# Reading a histidine kinase surface through edits to a minibinder

A leucine lies exposed on a helix of our target, a bacterial histidine kinase, with a tyrosine and two phenylalanines nearby and charged residues around the rim. What should a 63-residue minibinder set against such a surface?

Target sequence: MKEQPNLNYIKELAGDDIDFENRFIAIVKEEFPVEKDTYVGYIEQELPRAASEIVHKLKHKFNILSMEGAYKFAVTYEERLREGNTEMDMDFRKILETIETYLKTI

Starting binder: MSEREKIAEELRKLLEERAKQAKSKSEFPRLMYRAVEEVAKKYGVEPDELSSTLYEFLKEKLL

The predicted pose of the binder on its target:
Amino acid sequence: MKEQPNLNYIKELAGDDIDFENRFIAIVKEEFPVEKDTYVGYIEQELPRAASEIVHKLKHKFNILSMEGAYKFAVTYEERLREGNTEMDMDFRKILETIETYLKTI
Amino acid sequence: MSEREKIAEELRKLLEERAKQAKSKSEFPRLMYRAVEEVAKKYGVEPDELSSTLYEFLKEKLL
Repeated sequence: MKEQPNLNYIKELAGDDIDFENRFIAIVKEEFPVEKDTYVGYIEQELPRAASEIVHKLKHKFNILSMEGAYKFAVTYEERLREGNTEMDMDFRKILETIETYLKTI
Repeated sequence: MSEREKIAEELRKLLEERAKQAKSKSEFPRLMYRAVEEVAKKYGVEPDELSSTLYEFLKEKLL
């Protein structure tokens, strides 16, 4: 069964403060596309160590979007990228596409 | 330093301490809001007055 992003954790962080919730969502929507494009760019330039730094940022967005499996995958991938290993790229991009699609609906 | 700035700094320190104590992902928000309530009560202010300090802490910590 595929893991899906959701706002449950952001809502826990915000409590009853809807303005807080909206600001967190806005930051994620603003930053995610730039980070995704940066990641793809580093992979295409064969710069896995630089990609690892971006994966570090992206995994925190997975966590905030309640994607704990994606977060754990990203923790492993970050380490593999530091070693120069890009074998997890295809599956990582599938996670990014799922999130990209979701963020357009909210 | 103004009184408002002193309250915010005390809250930031308490938030850091309580973040280290969280044993699970769901406990983290509860500890943050309890810290806000504690400081608000201590200084006789509304929790809403501390929202920007909490927001900046959570943004820095989680994003």

Nobody has measured binding here; every structure and outcome comes from computational prediction.

At the start, binder F28, Y33, L58 and L62 surround that leucine, target L13. Binder Y55 lies against target F20, R23 and F24, while binder K25 reaches from a loop to target Y9, N63 and E68. Each step edits the parent, meaning the best binder so far.

## 1. Y55F

Would Y55F be expected to raise or lower binding? Raise it, most likely, and by a lot. On the binder's third helix, the ring keeps its contacts with target F20, R23 and F24 and adds I27. Shedding the hydroxyl probably lets it settle into this largely oily patch. F55 is carried forward.

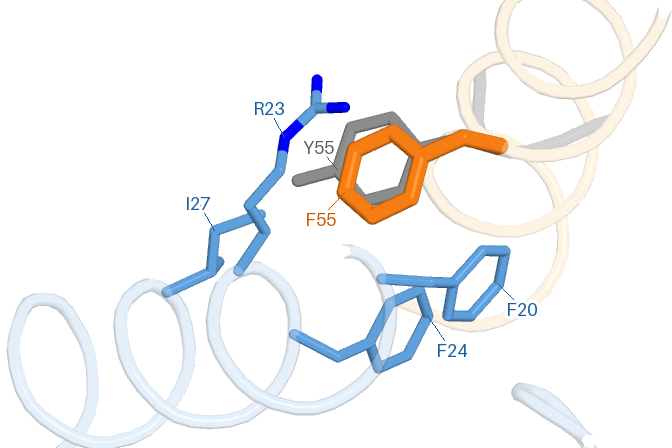
Y55F beside target F20, R23, F24 and I27, with the old side chain gray, the new one orange and target residues blue. These views use one predicted model apiece and draw its polar contacts as dashes; the text goes by what most predictions agree on, which may be fewer bonds.

## 2. P29Y/F55W

Does P29Y/F55W hurt predicted binding? Yes, badly. In the parent, P29 on the second helix fits against target Y9, E12 and L13, and F55 covers the phenylalanine patch. The variant cannot be placed reliably on the target. Both replacements are larger, so crowding is plausible at either position.

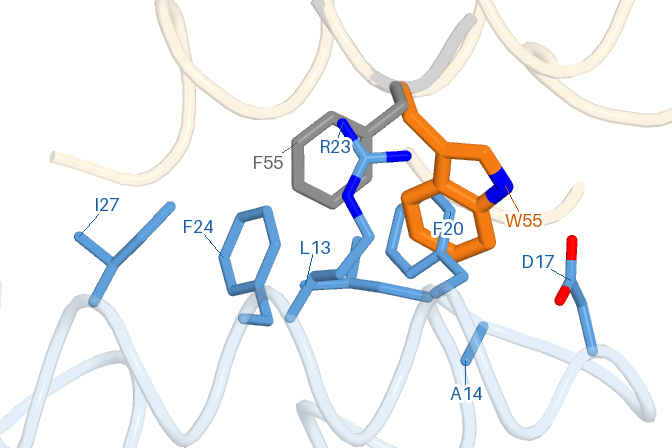
F55W laid onto the parent's pose, near target F20, R23, F24 and I27.

## 3. F28H/P29W/F55E

Is F28H/P29W/F55E predicted to be stronger, weaker or unchanged? Much weaker. Binder F28 and P29 normally touch target L13, and F55 meets target F20 and F24, but now no dependable complex emerges. Making two oily contacts polar while enlarging the proline offers several possible causes.

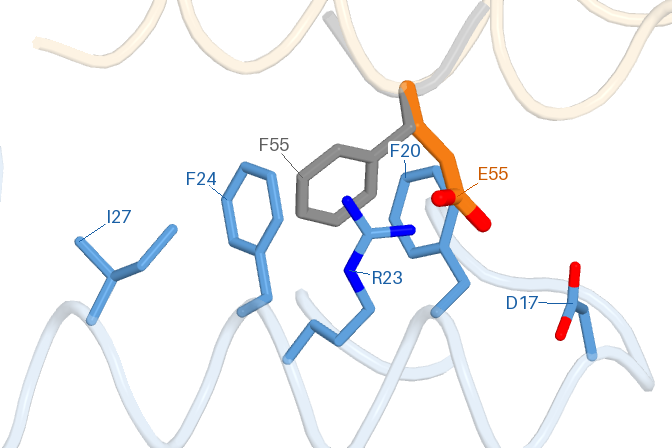
F55E superimposed on the parent's pose, with target F20, R23 and F24.

## 4. P29K/K59Q/L62P

Would P29K/K59Q/L62P tighten or loosen the modelled grip? Loosen it considerably. The binder sits differently: residue 29 leaves target Y9, E12 and L13 and forms a salt bridge with D17, while residue 59 leaves target I27 and hydrogen-bonds to K61. Proline at 62, a poor helix former, loses target L13 and I64. New polar contacts need not mean a better design.

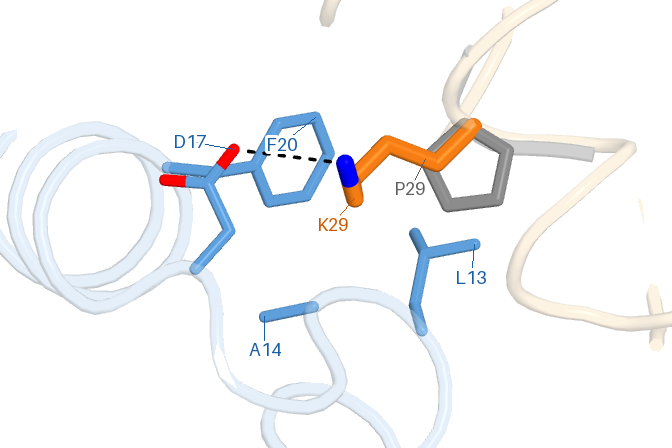
P29K near target A14, D17 and F20, with the old binder laid onto the new pose.

## 5. K25H/F55V/L63Y

Does K25H/F55V/L63Y improve computed binding? No, it makes it far worse. The edits touch three regions together: the lysine's hydrogen bonds to target Y9 and N63, the ring covering target F20, and the terminal leucine beside target F24 and K61. With no trustworthy pose, we cannot divide the blame.

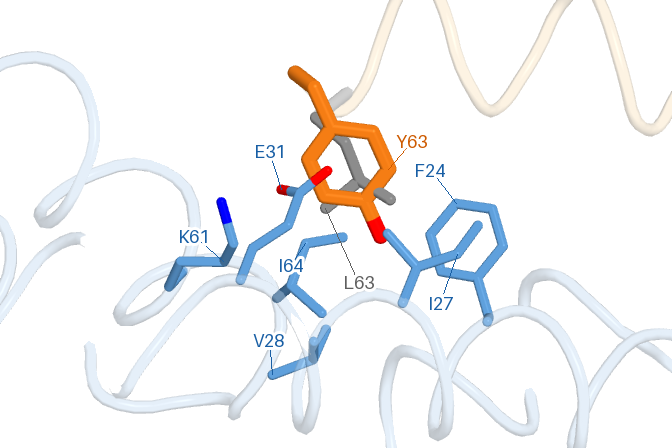
L63Y placed on the parent's pose, near target F24, I27, K61 and I64.

## 6. S26H/Y33Q/D48K

Should we expect S26H/Y33Q/D48K to raise or lower binding? Raise it, most likely. Binder H26 rests on target E12 and hydrogen-bonds to it, where serine only grazes it. Binder Q33 keeps the bond to target L13's backbone but drops the one to A14.

Binder K48 brushes target D17 and D19, putting a positive charge where the aspartate makes no steady contact. Elsewhere, binder S51 bonds to target D17 and binder L54 meets target F20. The credit cannot be separated, and all three edits go forward.

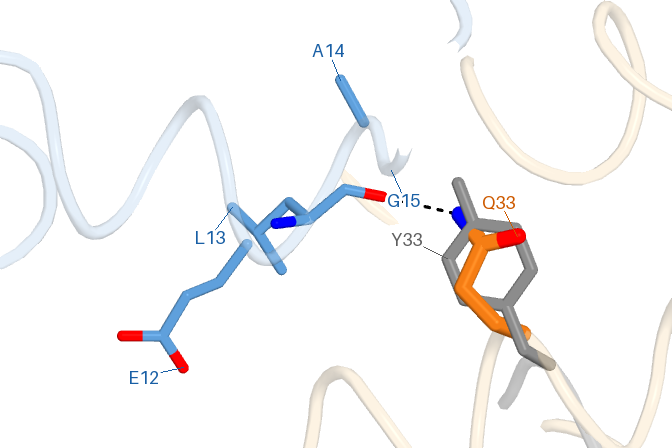
Y33Q beside target E12, L13, A14 and G15.

## 7. P29R/L58N

Is P29R/L58N expected to hurt binding? Yes, severely. The parent's L58 nestles among target L13, F20 and F24, with its P29 against target Y9, E12 and L13. The variant has no convincing placement. Burying a polar amide could be costly, as could replacing a compact proline with a long, charged arginine.

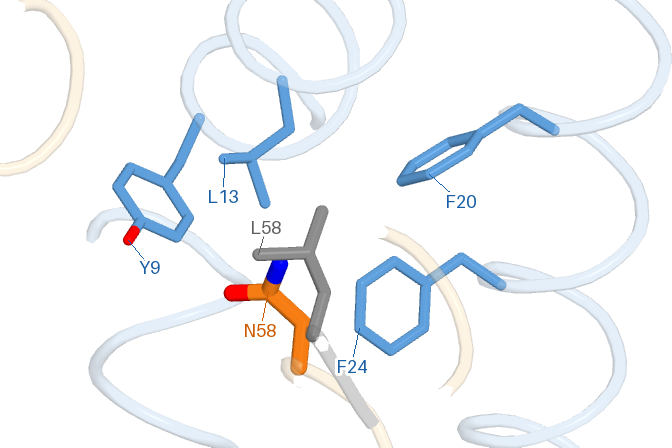
L58N among target Y9, L13, F20 and F24.

## 8. H26L/Q33V/L63F

Where does the prediction put H26L/Q33V/L63F: stronger, weaker or no change? Far weaker. Binder F63 reaches more of the target, adding I27, V28 and I64. However, binder residues 26 and 33 lose their hydrogen bonds to target E12 and L13, and binder K25 loses its backbone bond to target Y9. The extra packing apparently cannot compensate.

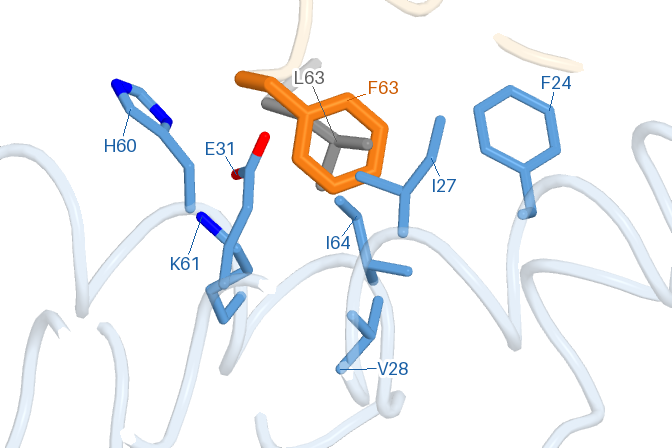
L63F with target F24, I27, V28, K61 and I64.

## 9. K25Y/L62Y

Would K25Y/L62Y tighten or loosen the predicted hold? Loosen it sharply. Binder Y25 still bonds to target Y9 and the N63 backbone, but loses the N63 side-chain bond and the E68 salt bridge. Binder Y62 leaves target L13 and I64 for H60. Lost charge, displaced packing or both may be responsible.

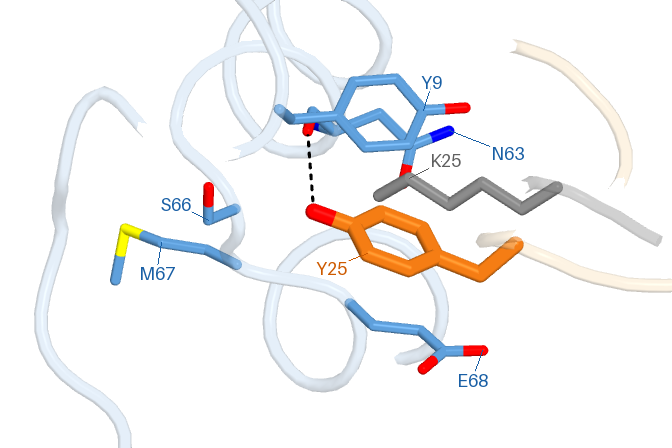
K25Y beside target Y9, N63, S66 and E68.

## 10. F28H/P29Y/S51L

Does F28H/P29Y/S51L improve modelled binding? No, it is much worse. The parent's F28 and P29 touch target L13, and its S51 makes a hydrogen bond to target D17 that a leucine side chain cannot. No reliable arrangement is found. Every P29 replacement has fared poorly, though always alongside other edits.

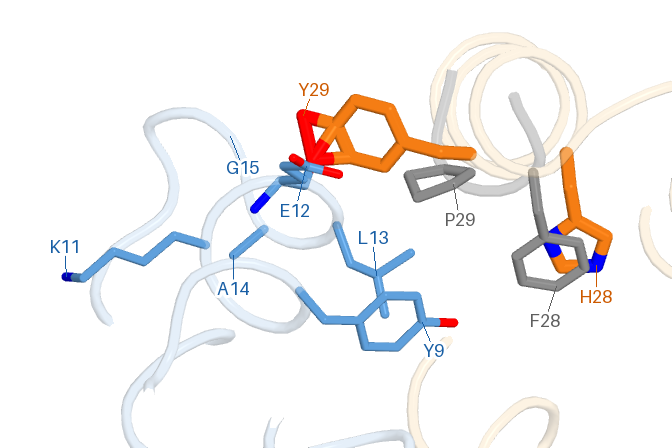
P29Y and F28H near target Y9, E12 and L13.

## 11. L62N

Relative to the parent, would L62N raise or lower expected binding? Lower it, and steeply. Near the end of the third helix, asparagine gives up target L13 and I64 for H60. Binder H26 also loses target E12, and binder K25 its bond to target N63's backbone. This lone edit suggests that the leucine's hydrophobic fit steadies contacts beyond its own.

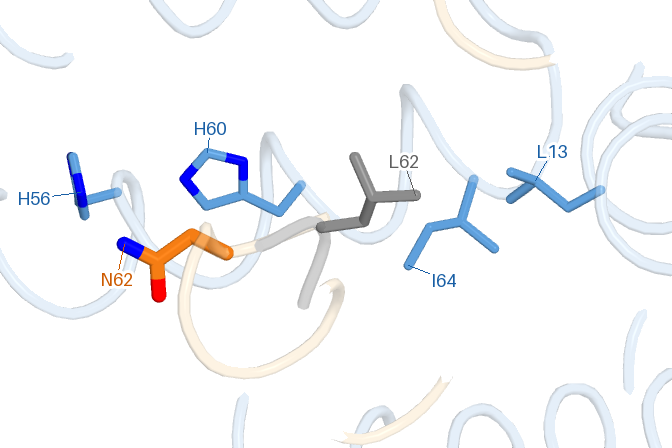
L62N with target L13, H56, H60 and I64.

## 12. L62D

Does L62D harm predicted binding? Yes, greatly. Where leucine bridges target L13 and I64, aspartate leaves the binder without a well-defined pose. A charge is expensive to strip of water and bury between oily side chains, which fits the lesson from asparagine.

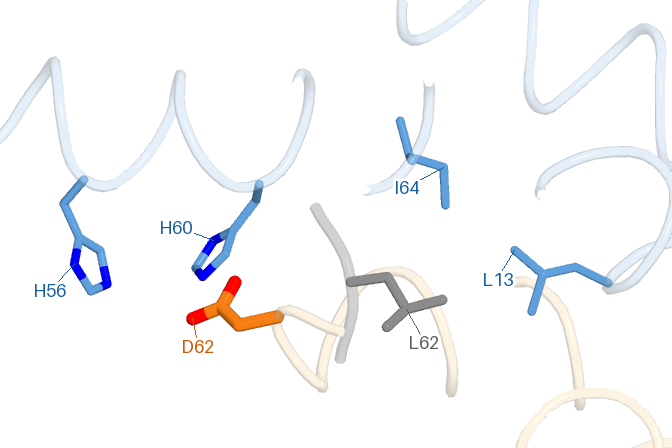
L62D overlaid on the parent's pose, near target L13, H60 and I64.

## 13. Q33L/L58Y

Stronger, weaker or unchanged: what is predicted for Q33L/L58Y? Stronger. Binder Y58 preserves the packing against target L13, F20 and F24 and adds a hydrogen bond to L13's backbone. Binder residue 33 gives up its own bond to that backbone and leans on target A14, while binder S51 loses its bond to target D17. Tyrosine may be taking over glutamine's polar role, though neither edit is tested alone. Both join the parent.

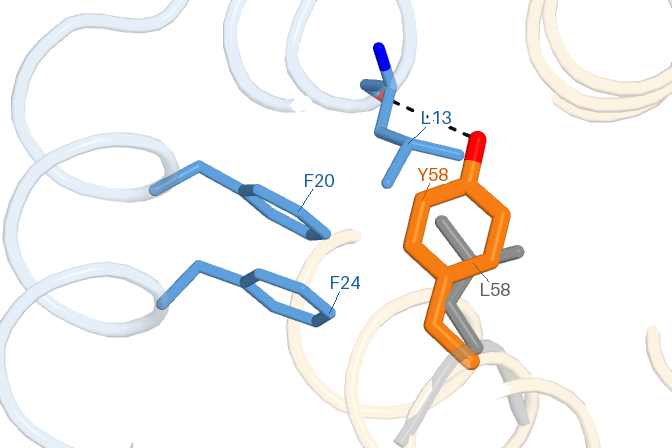
L58Y among target L13, F20 and F24.

## 14. K25V/H26Y/S51I

Does K25V/H26Y/S51I tighten or loosen the computed grip? It loosens it greatly. Valine cannot reproduce lysine's side-chain bonds to target N63 and E68, and larger residues replace the histidine on target E12 and the serine on target F20. The resulting placement is too uncertain to show which matters most.

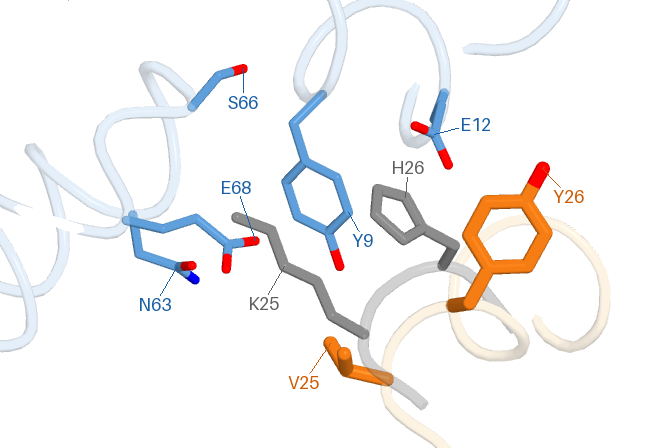
K25V and H26Y laid onto the parent's pose, beside target Y9, E12, N63 and E68.

## 15. K48R

Does K48R improve predicted binding? No, it makes it far worse. In this parent, K48 on the third helix forms salt bridges with target D17 and D19. Arginine keeps the charge, yet yields no credible pose. The contacts do not explain so large an effect.

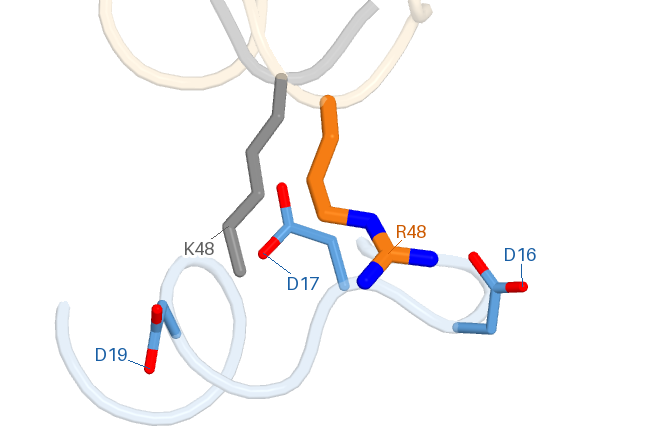
K48R near target D16, D17 and D19.

## 16. H26A

Would H26A be expected to raise or lower binding? Lower it substantially, most likely. Alanine has neither the ring that rests on target E12 nor the nitrogens that can bond to it, and the complex becomes uncertain. That rim contact appears to help position this parent.

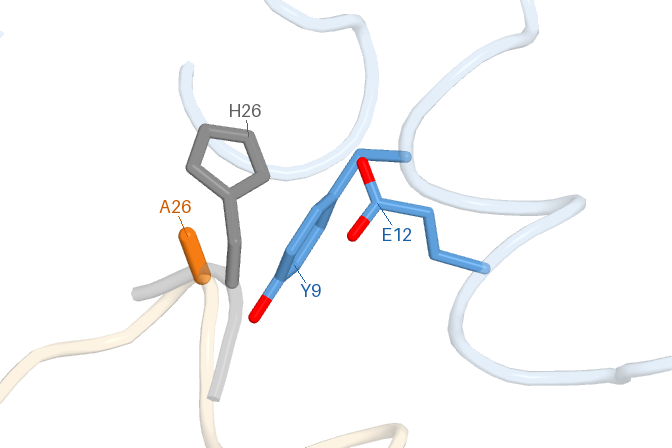
H26A set on the parent's pose, beside target Y9 and E12.

## 17. F55E/Y58I

Does F55E/Y58I hurt modelled binding? Yes, though less drastically than the previous step. Binder E55 gains a salt bridge with target R23 but loses F24 and I27. Binder I58 keeps its hydrophobic neighbours without bonding to target L13's backbone. An ion pair seems insufficient payment for those losses.

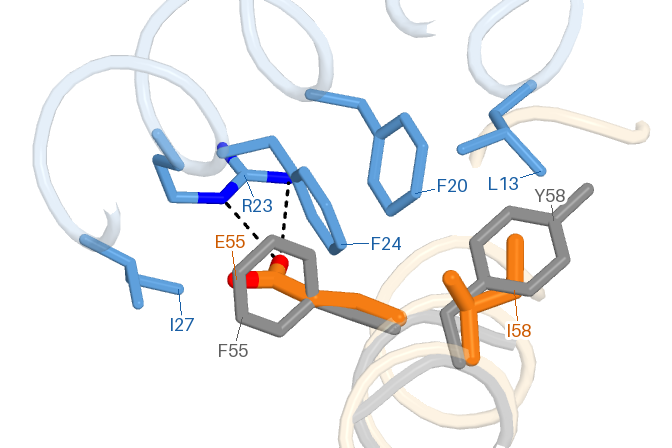
F55E and Y58I with target L13, F20, R23, F24 and I27.

## 18. L33V

How would you sort L33V: stronger, weaker or no change? Much weaker, in the prediction. Residue 33 shifts from target A14 to L13, and binder Y58 picks up target Y9. Meanwhile, binder K25 loses target Y9 and its bond to N63's backbone. The shorter, beta-branched valine may change how the second helix sits.

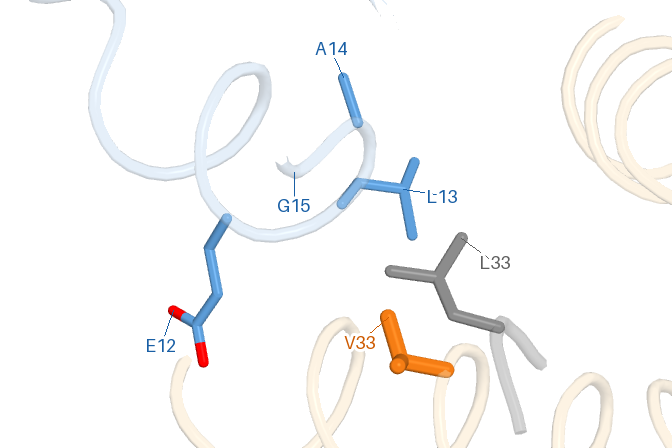
L33V beside target E12, L13, A14 and G15.

## 19. K25Y/H26K/Y58M

Would K25Y/H26K/Y58M tighten or loosen the predicted grip? Loosen it markedly. Binder Y25 loses the bonds to target N63 and E68, and binder K26 takes up E68 while abandoning target E12. Binder M58 loses target F20 and the L13 backbone bond, and binder F28 and L62 also leave L13. Relocating a salt bridge apparently does not preserve the network around it.

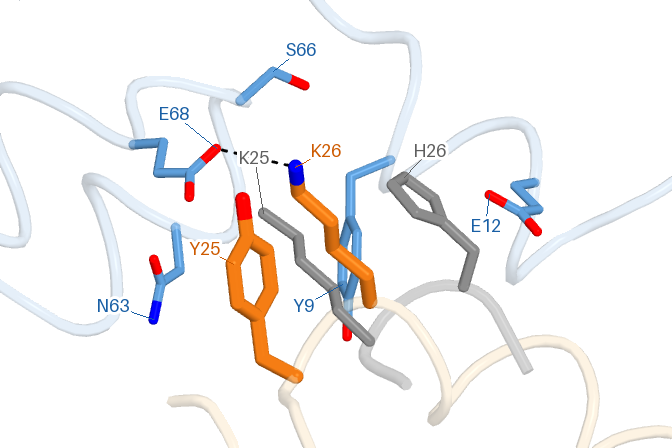
K25Y and H26K near target Y9, E12, N63 and E68.

## What does this target want?

The best design comes from step 13 and ranks far above the start, carrying S26H/Y33L/D48K/Y55F/L58Y.

Final binder: MSEREKIAEELRKLLEERAKQAKSKHEFPRLMLRAVEEVAKKYGVEPKELSSTLFEFYKEKLL

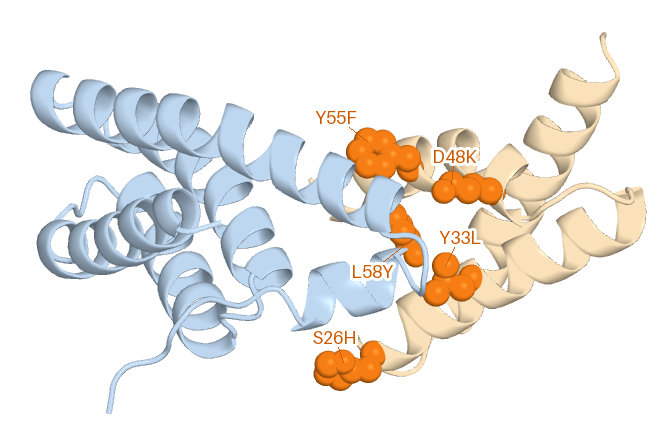
The whole final complex, with the target pale blue, the binder pale orange and side chains that differ from the start as orange spheres.

The predictions favor a fitted hydrophobic centre. Binder F55 covers target F20, F24 and I27, binder L62 joins target L13 and I64, and binder L33 rests on target A14. Binder Y58 combines packing with a hydrogen bond to target L13's backbone. Binder F28 and the compact P29 complete the enclosure of that leucine, although the evidence for these last three positions comes from combined edits.

Around the rim, the predictions favor specific polar partners: lysine at 25 for target Y9, N63 and E68 (also never edited alone), histidine at 26 for target E12, and lysine at 48 for target D17 and D19.

They disfavor polar or charged residues at 62 and, less certainly, bulk at 29 or charge at 55. Even conservative swaps deserve caution, since K48R and L33V each sharply reduce predicted binding.